The target is a carrier domain-containing protein from Paenibacillus, possibly a single domain of it. Its site is a group of helices and adjoining loops with both hydrophobic and charged side chains, and the binder is a nanobody (VHH).

Target sequence: MELRIGAELIESTVFASIRKTLSMKEGTVIDPNGLLERDLGMDSIDMLDVLHSIEKSLKISIELLDFAAYFRGSLSEEAFRDENGLLTEEGRMQVQAVLPHAAVEAGMHIRHLFKVLRVTDFLTFVLVKAEQHVHSAIS

Starting binder sequence: QVQLVESGGGLVQPGGSLRLSCAASRSTSNVILSGWYRQAPGKERESVASHSLSGDVYYADSVKGRFTISRDNAKNTVYLQMNSLKPEDTAVYYCTTRYLYSPGNSWGQGTQVTVSS

Here is the predicted structure of the unmutated complex.
Amino acid sequence: MELRIGAELIESTVFASIRKTLSMKEGTVIDPNGLLERDLGMDSIDMLDVLHSIEKSLKISIELLDFAAYFRGSLSEEAFRDENGLLTEEGRMQVQAVLPHAAVEAGMHIRHLFKVLRVTDFLTFVLVKAEQHVHSAIS
Amino acid sequence: QVQLVESGGGLVQPGGSLRLSCAASRSTSNVILSGWYRQAPGKERESVASHSLSGDVYYADSVKGRFTISRDNAKNTVYLQMNSLKPEDTAVYYCTTRYLYSPGNSWGQGTQVTVSS
Repeated sequence: MELRIGAELIESTVFASIRKTLSMKEGTVIDPNGLLERDLGMDSIDMLDVLHSIEKSLKISIELLDFAAYFRGSLSEEAFRDENGLLTEEGRMQVQAVLPHAAVEAGMHIRHLFKVLRVTDFLTFVLVKAEQHVHSAIS
Repeated sequence: QVQLVESGGGLVQPGGSLRLSCAASRSTSNVILSGWYRQAPGKERESVASHSLSGDVYYADSVKGRFTISRDNAKNTVYLQMNSLKPEDTAVYYCTTRYLYSPGNSWGQGTQVTVSS
């Protein structure tokens, strides 16, 4: 029963979706600790394509806004970033709490948060969304 | 909240071998990442080897064929077997884990590996 942790299926789906979107050879080993932008060359358009592929494969709803909200937590948009798109200190502290080992600089522009995300950060987000989807469907 | 303790580092001659261990304070059977990074003086920390949840193993090109990552979940321990060591392998080696649904990785304090004649 692979489902002792449905996580293996979700992981394989995420990796397959990344390979497909980035035109990697089937079976290419992705470093789970690799950075999405620096190491895989993924941009935000690629992320949308990956999310779409995951939605189709797992039959869940998962949007880019969900990803952003996952890192913002309970902060309002105004508490998270200023009018110029720069993280507030509250926003920086929140992102640093979710990504304790990332270099989240004071005054970082939110468009650059993508640069500090690793494959495992994205995988964790998908795992959480998939778990939420299953619980909603059952209840 | 998980503690990771690396051991097995030391001084070794070129061509020698070392085995690094990373003991975890929690079970390693529920992780989506077990891995090793290294950082040489004046360089950025780089990924050396990683073990995914599904069993895939990643190695940096510079260590392929020489290093082997493995896990012993009964002992909550991850290993890095390092063979044919070169001076370029000199670094502090850090183990890392990522648990299911965790917002981030856990990191050890590091163990020094020095390869010199």

All structures, and all judgments of whether a substitution helps or harms binding, are computed rather than measured. Numbering is sequential along each chain rather than by an antibody scheme, and residues are the binder's unless assigned to the target. Each variant is made from the parent sequence, meaning the best design so far.

Per the model, Ser52Thr with Leu53Phe probably impairs recognition of the target severely. In the parent's CDR2, Ser52 just grazes target Glu11 and Phe15, while Leu53 rests on target Ala7 and Glu8 and hydrogen-bonds through its backbone to target Glu11. Both substitutions add bulk against this helix, but the variant has no reliable placement to show what goes amiss.

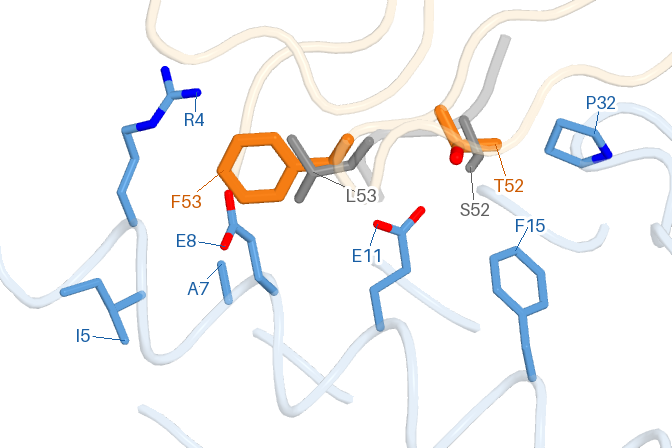
Leu53Phe and Ser52Thr near target Ala7, Glu8, Glu11 and Phe15, with old side chains gray, new ones orange and target residues blue. Here and below, any dashes link polar atoms that lie close in one sampled model; the text goes by what most predictions agree on, which may be fewer bonds.

The form of the binder with Ile32Leu and Leu53Phe is predicted to grip the target far less tightly than the parent. Ile32, in CDR1, lies against target Thr120 and Leu123, so the pair alters packing on two helices at once. No dependable complex emerges. Phe53 is shared with the previous variant, which makes it a suspect without isolating it.

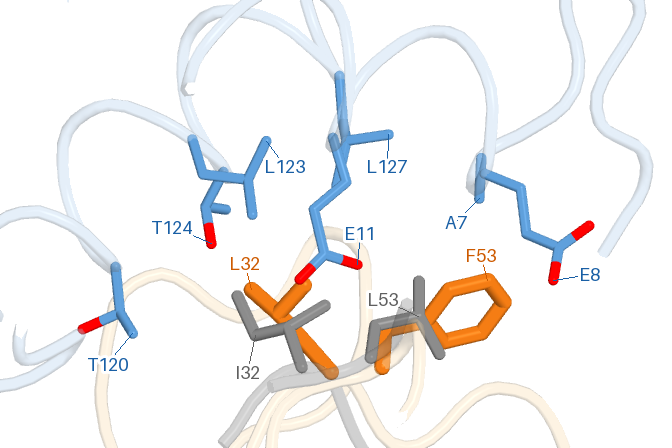
Leu53Phe and Ile32Leu with target Ala7, Glu8, Thr120 and Leu123.

If Tyr101Trp is made, binding is likely to be much poorer. Tyr101, in CDR3, covers target Leu127, Val128 and Glu131, and with tryptophan the binding mode becomes uncertain. Aromatic character alone is apparently insufficient, perhaps because the wider indole fits this helix face poorly.

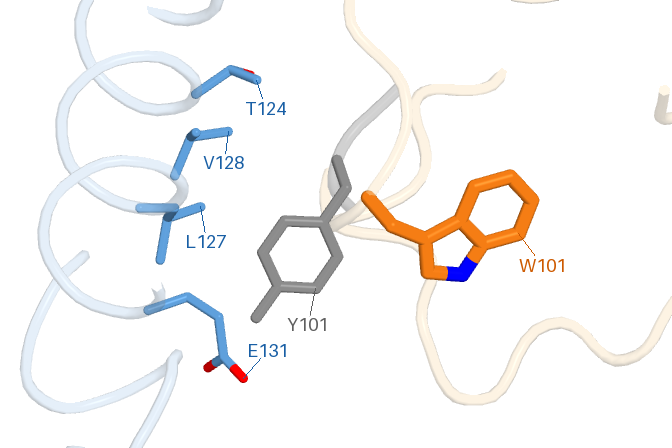
Tyr101Trp beside target Thr124, Leu127, Val128 and Glu131.

For Ser50Tyr, Arg98Glu, Leu100Ile and Asn105Asp together, the computed verdict is a large loss, with no settled complex. In the parent, Ser50 touches target Pro32, Leu100 touches target Ala7, and Asn105 hydrogen-bonds to target Asn33 and His101. Arg98, in CDR3, forms a salt bridge with target Asp121 and hydrogen bonds with target Thr120 and Thr124. Reversing its charge would set acid against acid, a plausible but unisolated cause.

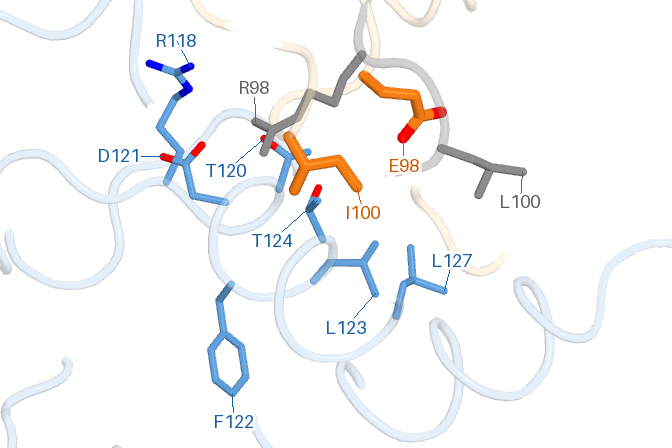
Leu100Ile and Arg98Glu, laid onto the parent's pose, near target Arg118, Thr120, Asp121 and Thr124.

After Ser52Ala, Leu53Asn, Tyr101Met and Pro103Trp, the binder is expected to hold on far more loosely than the parent does. The set makes position 53 polar, removes the ring lying on target Leu127 and Val128, and puts a large indole where Pro103 meets target Val98. Any of these could matter, and the new contacts are too uncertain to say.

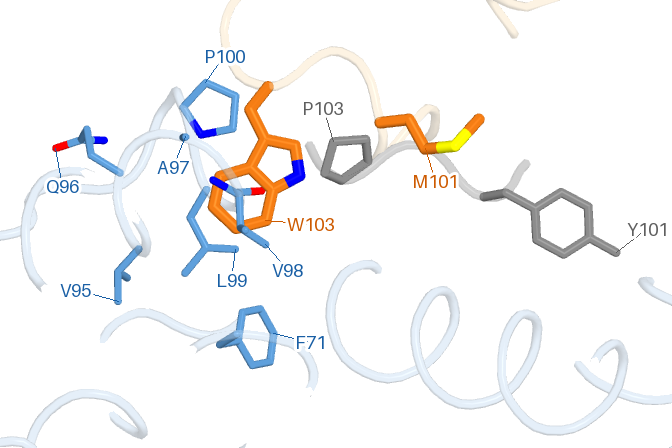
Pro103Trp and Tyr101Met, superimposed on the parent's pose, with target Phe71, Ala97, Val98 and Pro100.

According to the model, combining Asn30Ser, Leu53Gly, Tyr58Val and Asn105Thr probably weakens recognition greatly. Asn30 has no lasting target contact, but glycine removes the side chain resting on target Ala7 and Glu8, valine replaces the ring on target Asp31, and threonine may fall short of target Asn33. Lost contact surface is a reasonable inference, though the variant cannot be placed reliably.

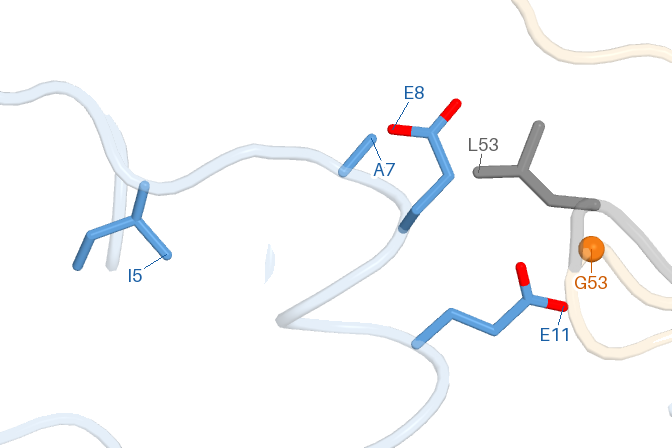
Leu53Gly beside target Ile5, Ala7, Glu8 and Glu11.

The Leu53Ile form is modelled as gripping the target much less tightly, with no trustworthy binding mode. Isoleucine matches leucine in size and hydrophobicity but branches closer to the backbone. This suggests that shape matters where the side chain meets target Ala7 and Glu8 and the backbone reaches target Glu11.

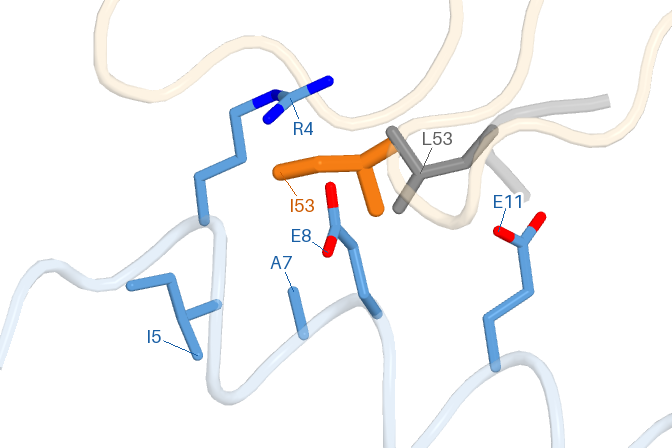
Leu53Ile with target Arg4, Ala7, Glu8 and Glu11.

With Leu53His, binding is likely to be far poorer than the parent's. A polar imidazole may be a poor replacement for leucine against the methyl group of target Ala7, although no well-defined complex is available to support that reading.

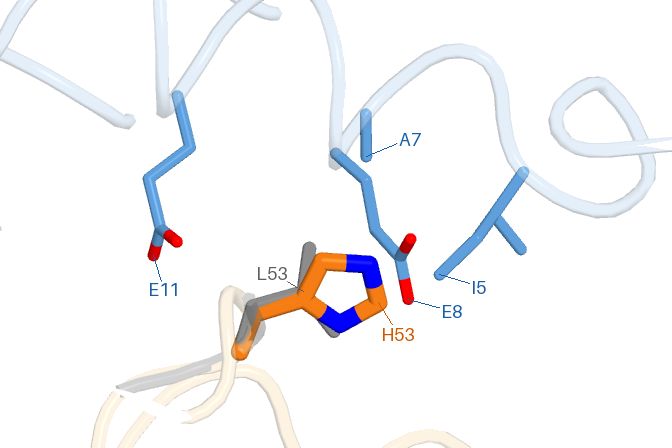
Leu53His, laid onto the parent's pose, near target Ala7, Glu8 and Glu11.

For Ser54Ala with Asn105Asp, the predicted verdict is a gain. Ala54 gives up the serine's side-chain hydrogen bond to target Glu11 but keeps the backbone one. In CDR3, Asp105 trades hydrogen bonds to target Asn33 and His101 for packing on target Pro100 and a salt bridge with target Arg118.

Elsewhere, framework Tyr37 gains a hydrogen bond to target Arg118, Tyr58 reaches target Val29 and Tyr101 reaches target Leu3, while Ile32 leaves target Leu123. The new charge pair is an attractive explanation, but neither substitution is tested alone. Both enter the parent sequence.

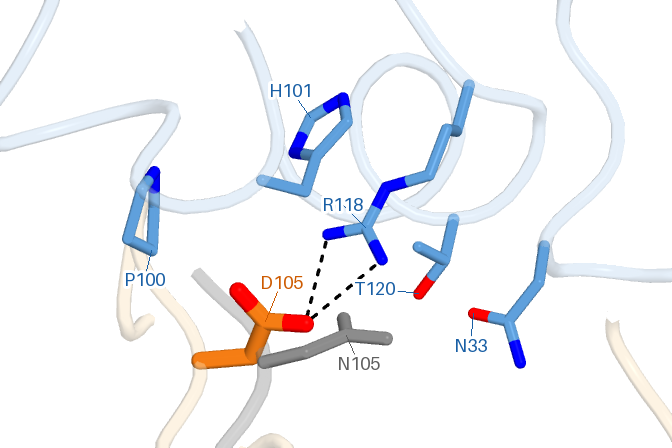
Asn105Asp among target Asn33, Pro100, His101 and Arg118.

After Leu53Phe alone, the binder is predicted to hold the target far more loosely than the new parent does. Leu53 here lies against target Arg4, Ala7 and Glu8, whereas the phenylalanine variant finds no convincing position. The rigid ring seems hard to accommodate in this sequence.

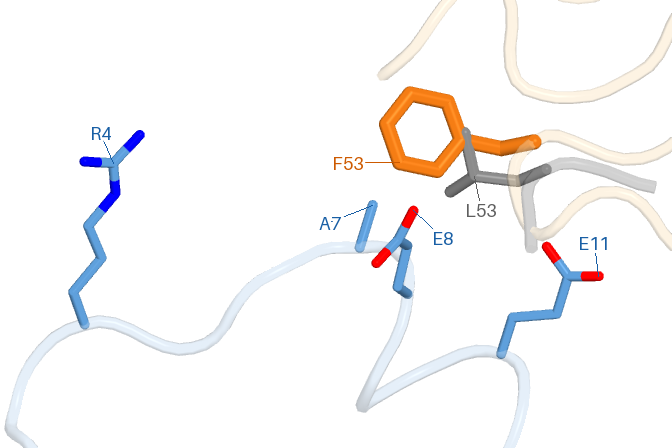
Leu53Phe beside target Arg4, Ala7, Glu8 and Glu11.

Per the model, Tyr58Glu with Tyr101Trp probably does heavy damage to recognition. Tyr58, in CDR2, lies on target Val29 and Asp31, so glutamate would remove a ring and bring two negative charges together. The complex is unresolved, however, and Tyr101Trp, already harmful alone, could account for the loss.

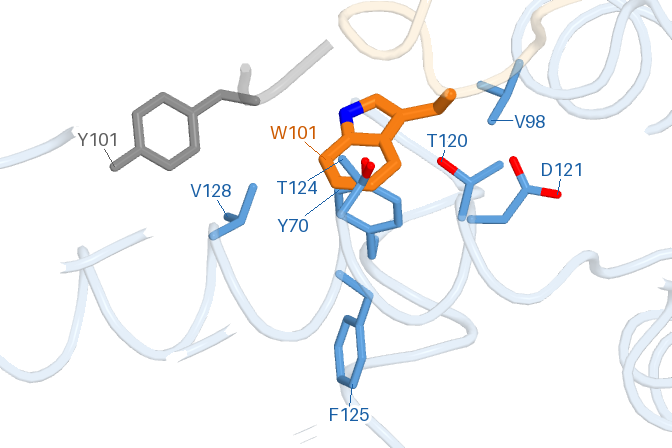
Tyr101Trp, superimposed on the parent's pose, with target Tyr70, Val98, Thr124 and Val128.

The Ile32Leu form is predicted to grip the target more tightly. In the current parent, Ile32 touches only target Leu127, while Leu32 touches both target Leu123 and Leu127. Moving the branch outward by one carbon appears to fit this hydrophobic patch better, even though Leu53 loses contact with target Arg4. Leu32 joins Ala54 and Asp105 in the parent sequence.

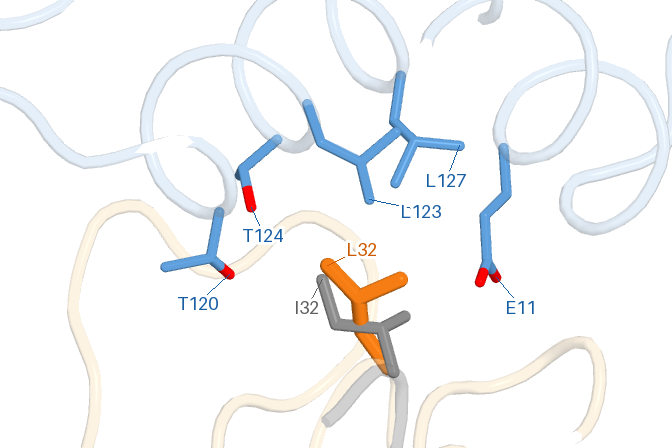
Ile32Leu with target Thr120, Leu123, Thr124 and Leu127.

If Ser52Val is made, binding is likely to be comparable. Ser52 now hydrogen-bonds to target Glu11, and valine replaces that bond with packing against target Glu11, Phe15 and Pro32. Ser50 also gains contact with target Pro32 and a hydrogen bond to target Asn33. Gains and losses seem to cancel, and the parent keeps serine.

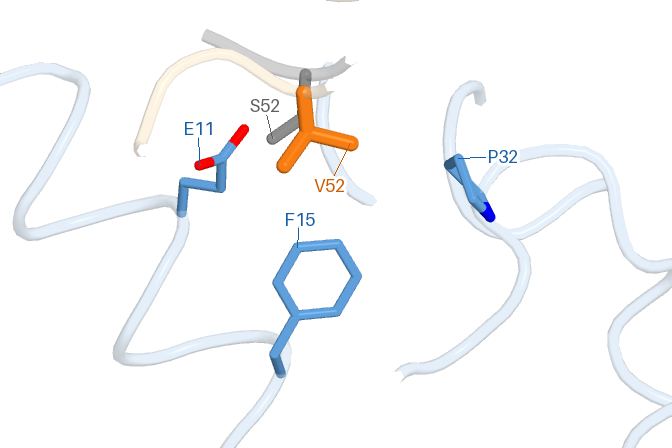
Ser52Val beside target Glu11, Phe15 and Pro32.

For Thr28Ile with Leu53Phe, the computed verdict is a loss. Position 28, in CDR1, makes no persistent contact in either form. Phe53 keeps leucine's packing on target Ala7 and Glu8 and adds packing and a backbone hydrogen bond to target Arg4, while framework Tyr37 and Ser47 gain hydrogen bonds to target Asn33. However, hydrogen bonds from Ser52 to target Glu11 and from Arg98 to target Thr120 disappear, which may outweigh the additions.

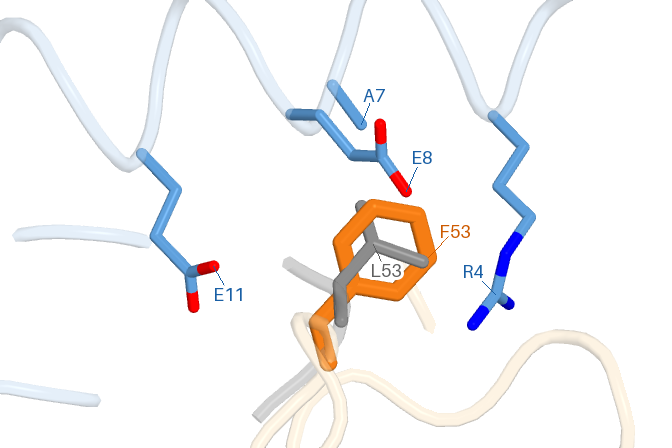
Leu53Phe with target Arg4, Ala7, Glu8 and Glu11.

After Ser52Thr, Leu53Phe, Asp56Asn and Gly104Val, the binder is expected to hold on more tightly than the parent does. Thr52 keeps the hydrogen bond to target Glu11 and also packs against it. Phe53 lies on target Ala7 and Glu8, with its backbone bonded to target Glu11. Asp56 places a negative charge near that same glutamate, and neutral Asn56 offers a hydrogen bond instead. Gly104 only brushes target Ala97 and Val98, and Val104 has no consistent contact.

Tyr37 and Ser47 gain hydrogen bonds to target Asn33, and Ala54 meets target Glu8. Tyr37 loses its bond to target Arg118, Arg98 loses one to target Thr120, and Pro103 leaves target Tyr70. A better match around target Glu11 may explain why Phe53 is accepted here after featuring in earlier losses, but no single substitution can take the credit. All four pass into the parent sequence.

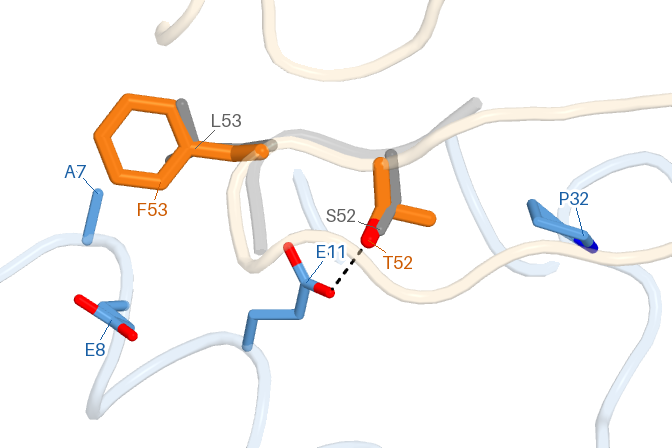
Leu53Phe and Ser52Thr near target Ala7, Glu8, Glu11 and Pro32.

In the model, Leu33Asn, Thr52Ile, Ala54Val and Tyr58Ile together probably impair recognition severely. Asparagine puts a polar group where Leu33, in CDR1, lies between target Pro32 and Thr120. Ile52 and Val54 remove a hydroxyl and add bulk near target Glu11, and Ile58 lacks the ring that covers target Val29, Asp31 and Pro32. With no reliable complex, these possible causes cannot be separated.

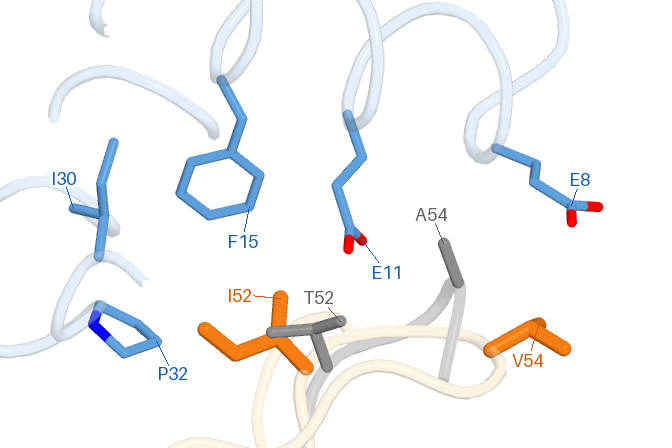
Ala54Val and Thr52Ile, laid onto the parent's pose, with target Glu8, Glu11, Phe15 and Pro32.

The form with Leu33Ile and Thr52Pro is modelled as gripping less tightly. Ile33 retains the contacts with target Pro32 and Thr120, but Pro52 touches target Phe15 and has no hydroxyl for target Glu11, which also loses its packing with Ala54. Tyr37 and Ser47 release target Asn33, while Ser47 and Ser50 bond to target Asp31 and Glu44 pairs with target Arg38. Since valine is tolerated at position 52 in an earlier parent, proline's backbone constraint may matter more than the missing hydroxyl, though Ile33 could contribute.

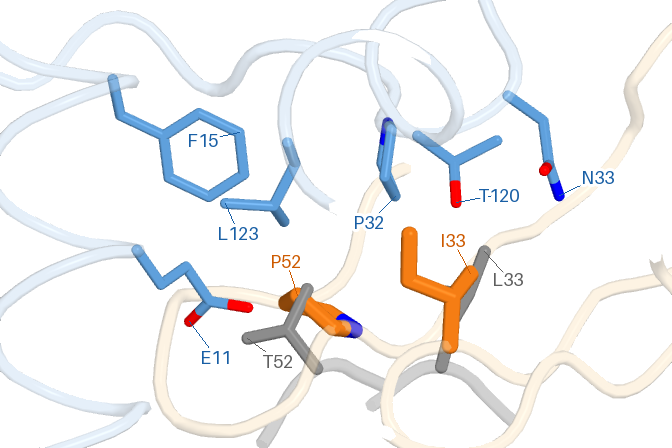
Leu33Ile and Thr52Pro among target Glu11, Phe15, Pro32 and Thr120.

If Tyr58Lys, Leu100Tyr, Tyr101Phe and Asp105Leu are made, binding is likely to be much poorer. Leu105 cannot form the salt bridge with target Arg118, and Lys58 removes the ring from the target loop around Pro32. Tyr100 enlarges a residue lying between target Ala7 and Leu127, and Phe101 drops a hydroxyl near target Leu127 and Val128. The variant's placement is uncertain, so each substitution's share is unknown.

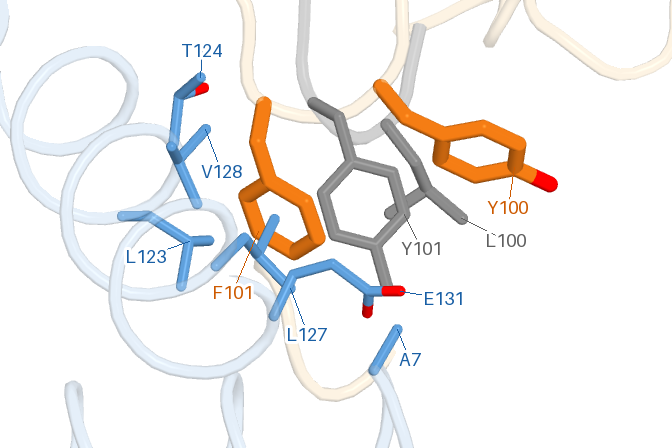
Tyr101Phe and Leu100Tyr, superimposed on the parent's pose, near target Ala7, Leu127, Val128 and Glu131.

The best design overall carries Ile32Leu, Ser52Thr, Leu53Phe, Ser54Ala, Asp56Asn, Gly104Val and Asn105Asp. It is predicted to bind far better than the starting nanobody, and its interface is modelled with confidence.

Final binder sequence: QVQLVESGGGLVQPGGSLRLSCAASRSTSNVLLSGWYRQAPGKERESVASHTFAGNVYYADSVKGRFTISRDNAKNTVYLQMNSLKPEDTAVYYCTTRYLYSPVDSWGQGTQVTVSS

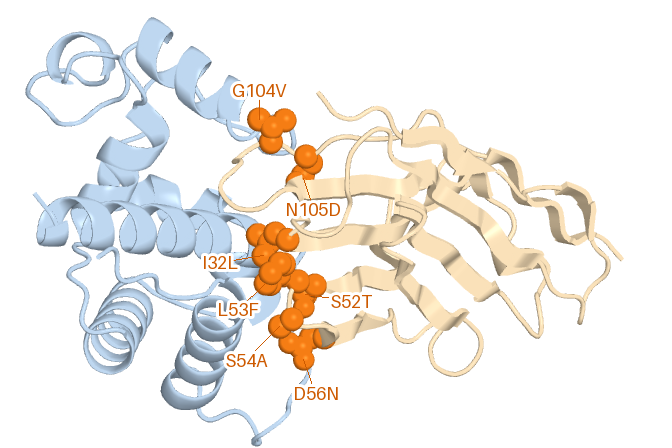
The whole final complex, with the target pale blue, the binder pale orange and side chains that differ from the start as orange spheres.

The predictions favor a binder whose CDR2 surrounds target Glu11 with uncharged hydrogen-bond donors, here the side chains of Thr52 and Asn56 and the backbone at positions 53 and 54. In CDR3 they favor complementary charges, with Arg98 facing target Asp121 and Asp105 facing target Arg118. The hydrophobic patch of target Leu123, Leu127 and Val128 is covered by Leu32, Leu100 and Tyr101, and leucine at position 32 is the only gain traced to a single substitution. Along the target loop from Val29 to Asn33, Leu33 and Tyr58 supply aliphatic and aromatic packing, while Tyr37, Ser47 and Ser50 supply hydrogen bonds.

The predictions disfavor tryptophan at position 101 and isoleucine or histidine at position 53, where leucine is the safer choice and phenylalanine succeeds only in the company of Thr52, Asn56 and Val104. Less directly, from combined substitutions, they argue against proline at 52, a polar residue at 33, loss of the ring at 58, and removal of either CDR3 salt bridge.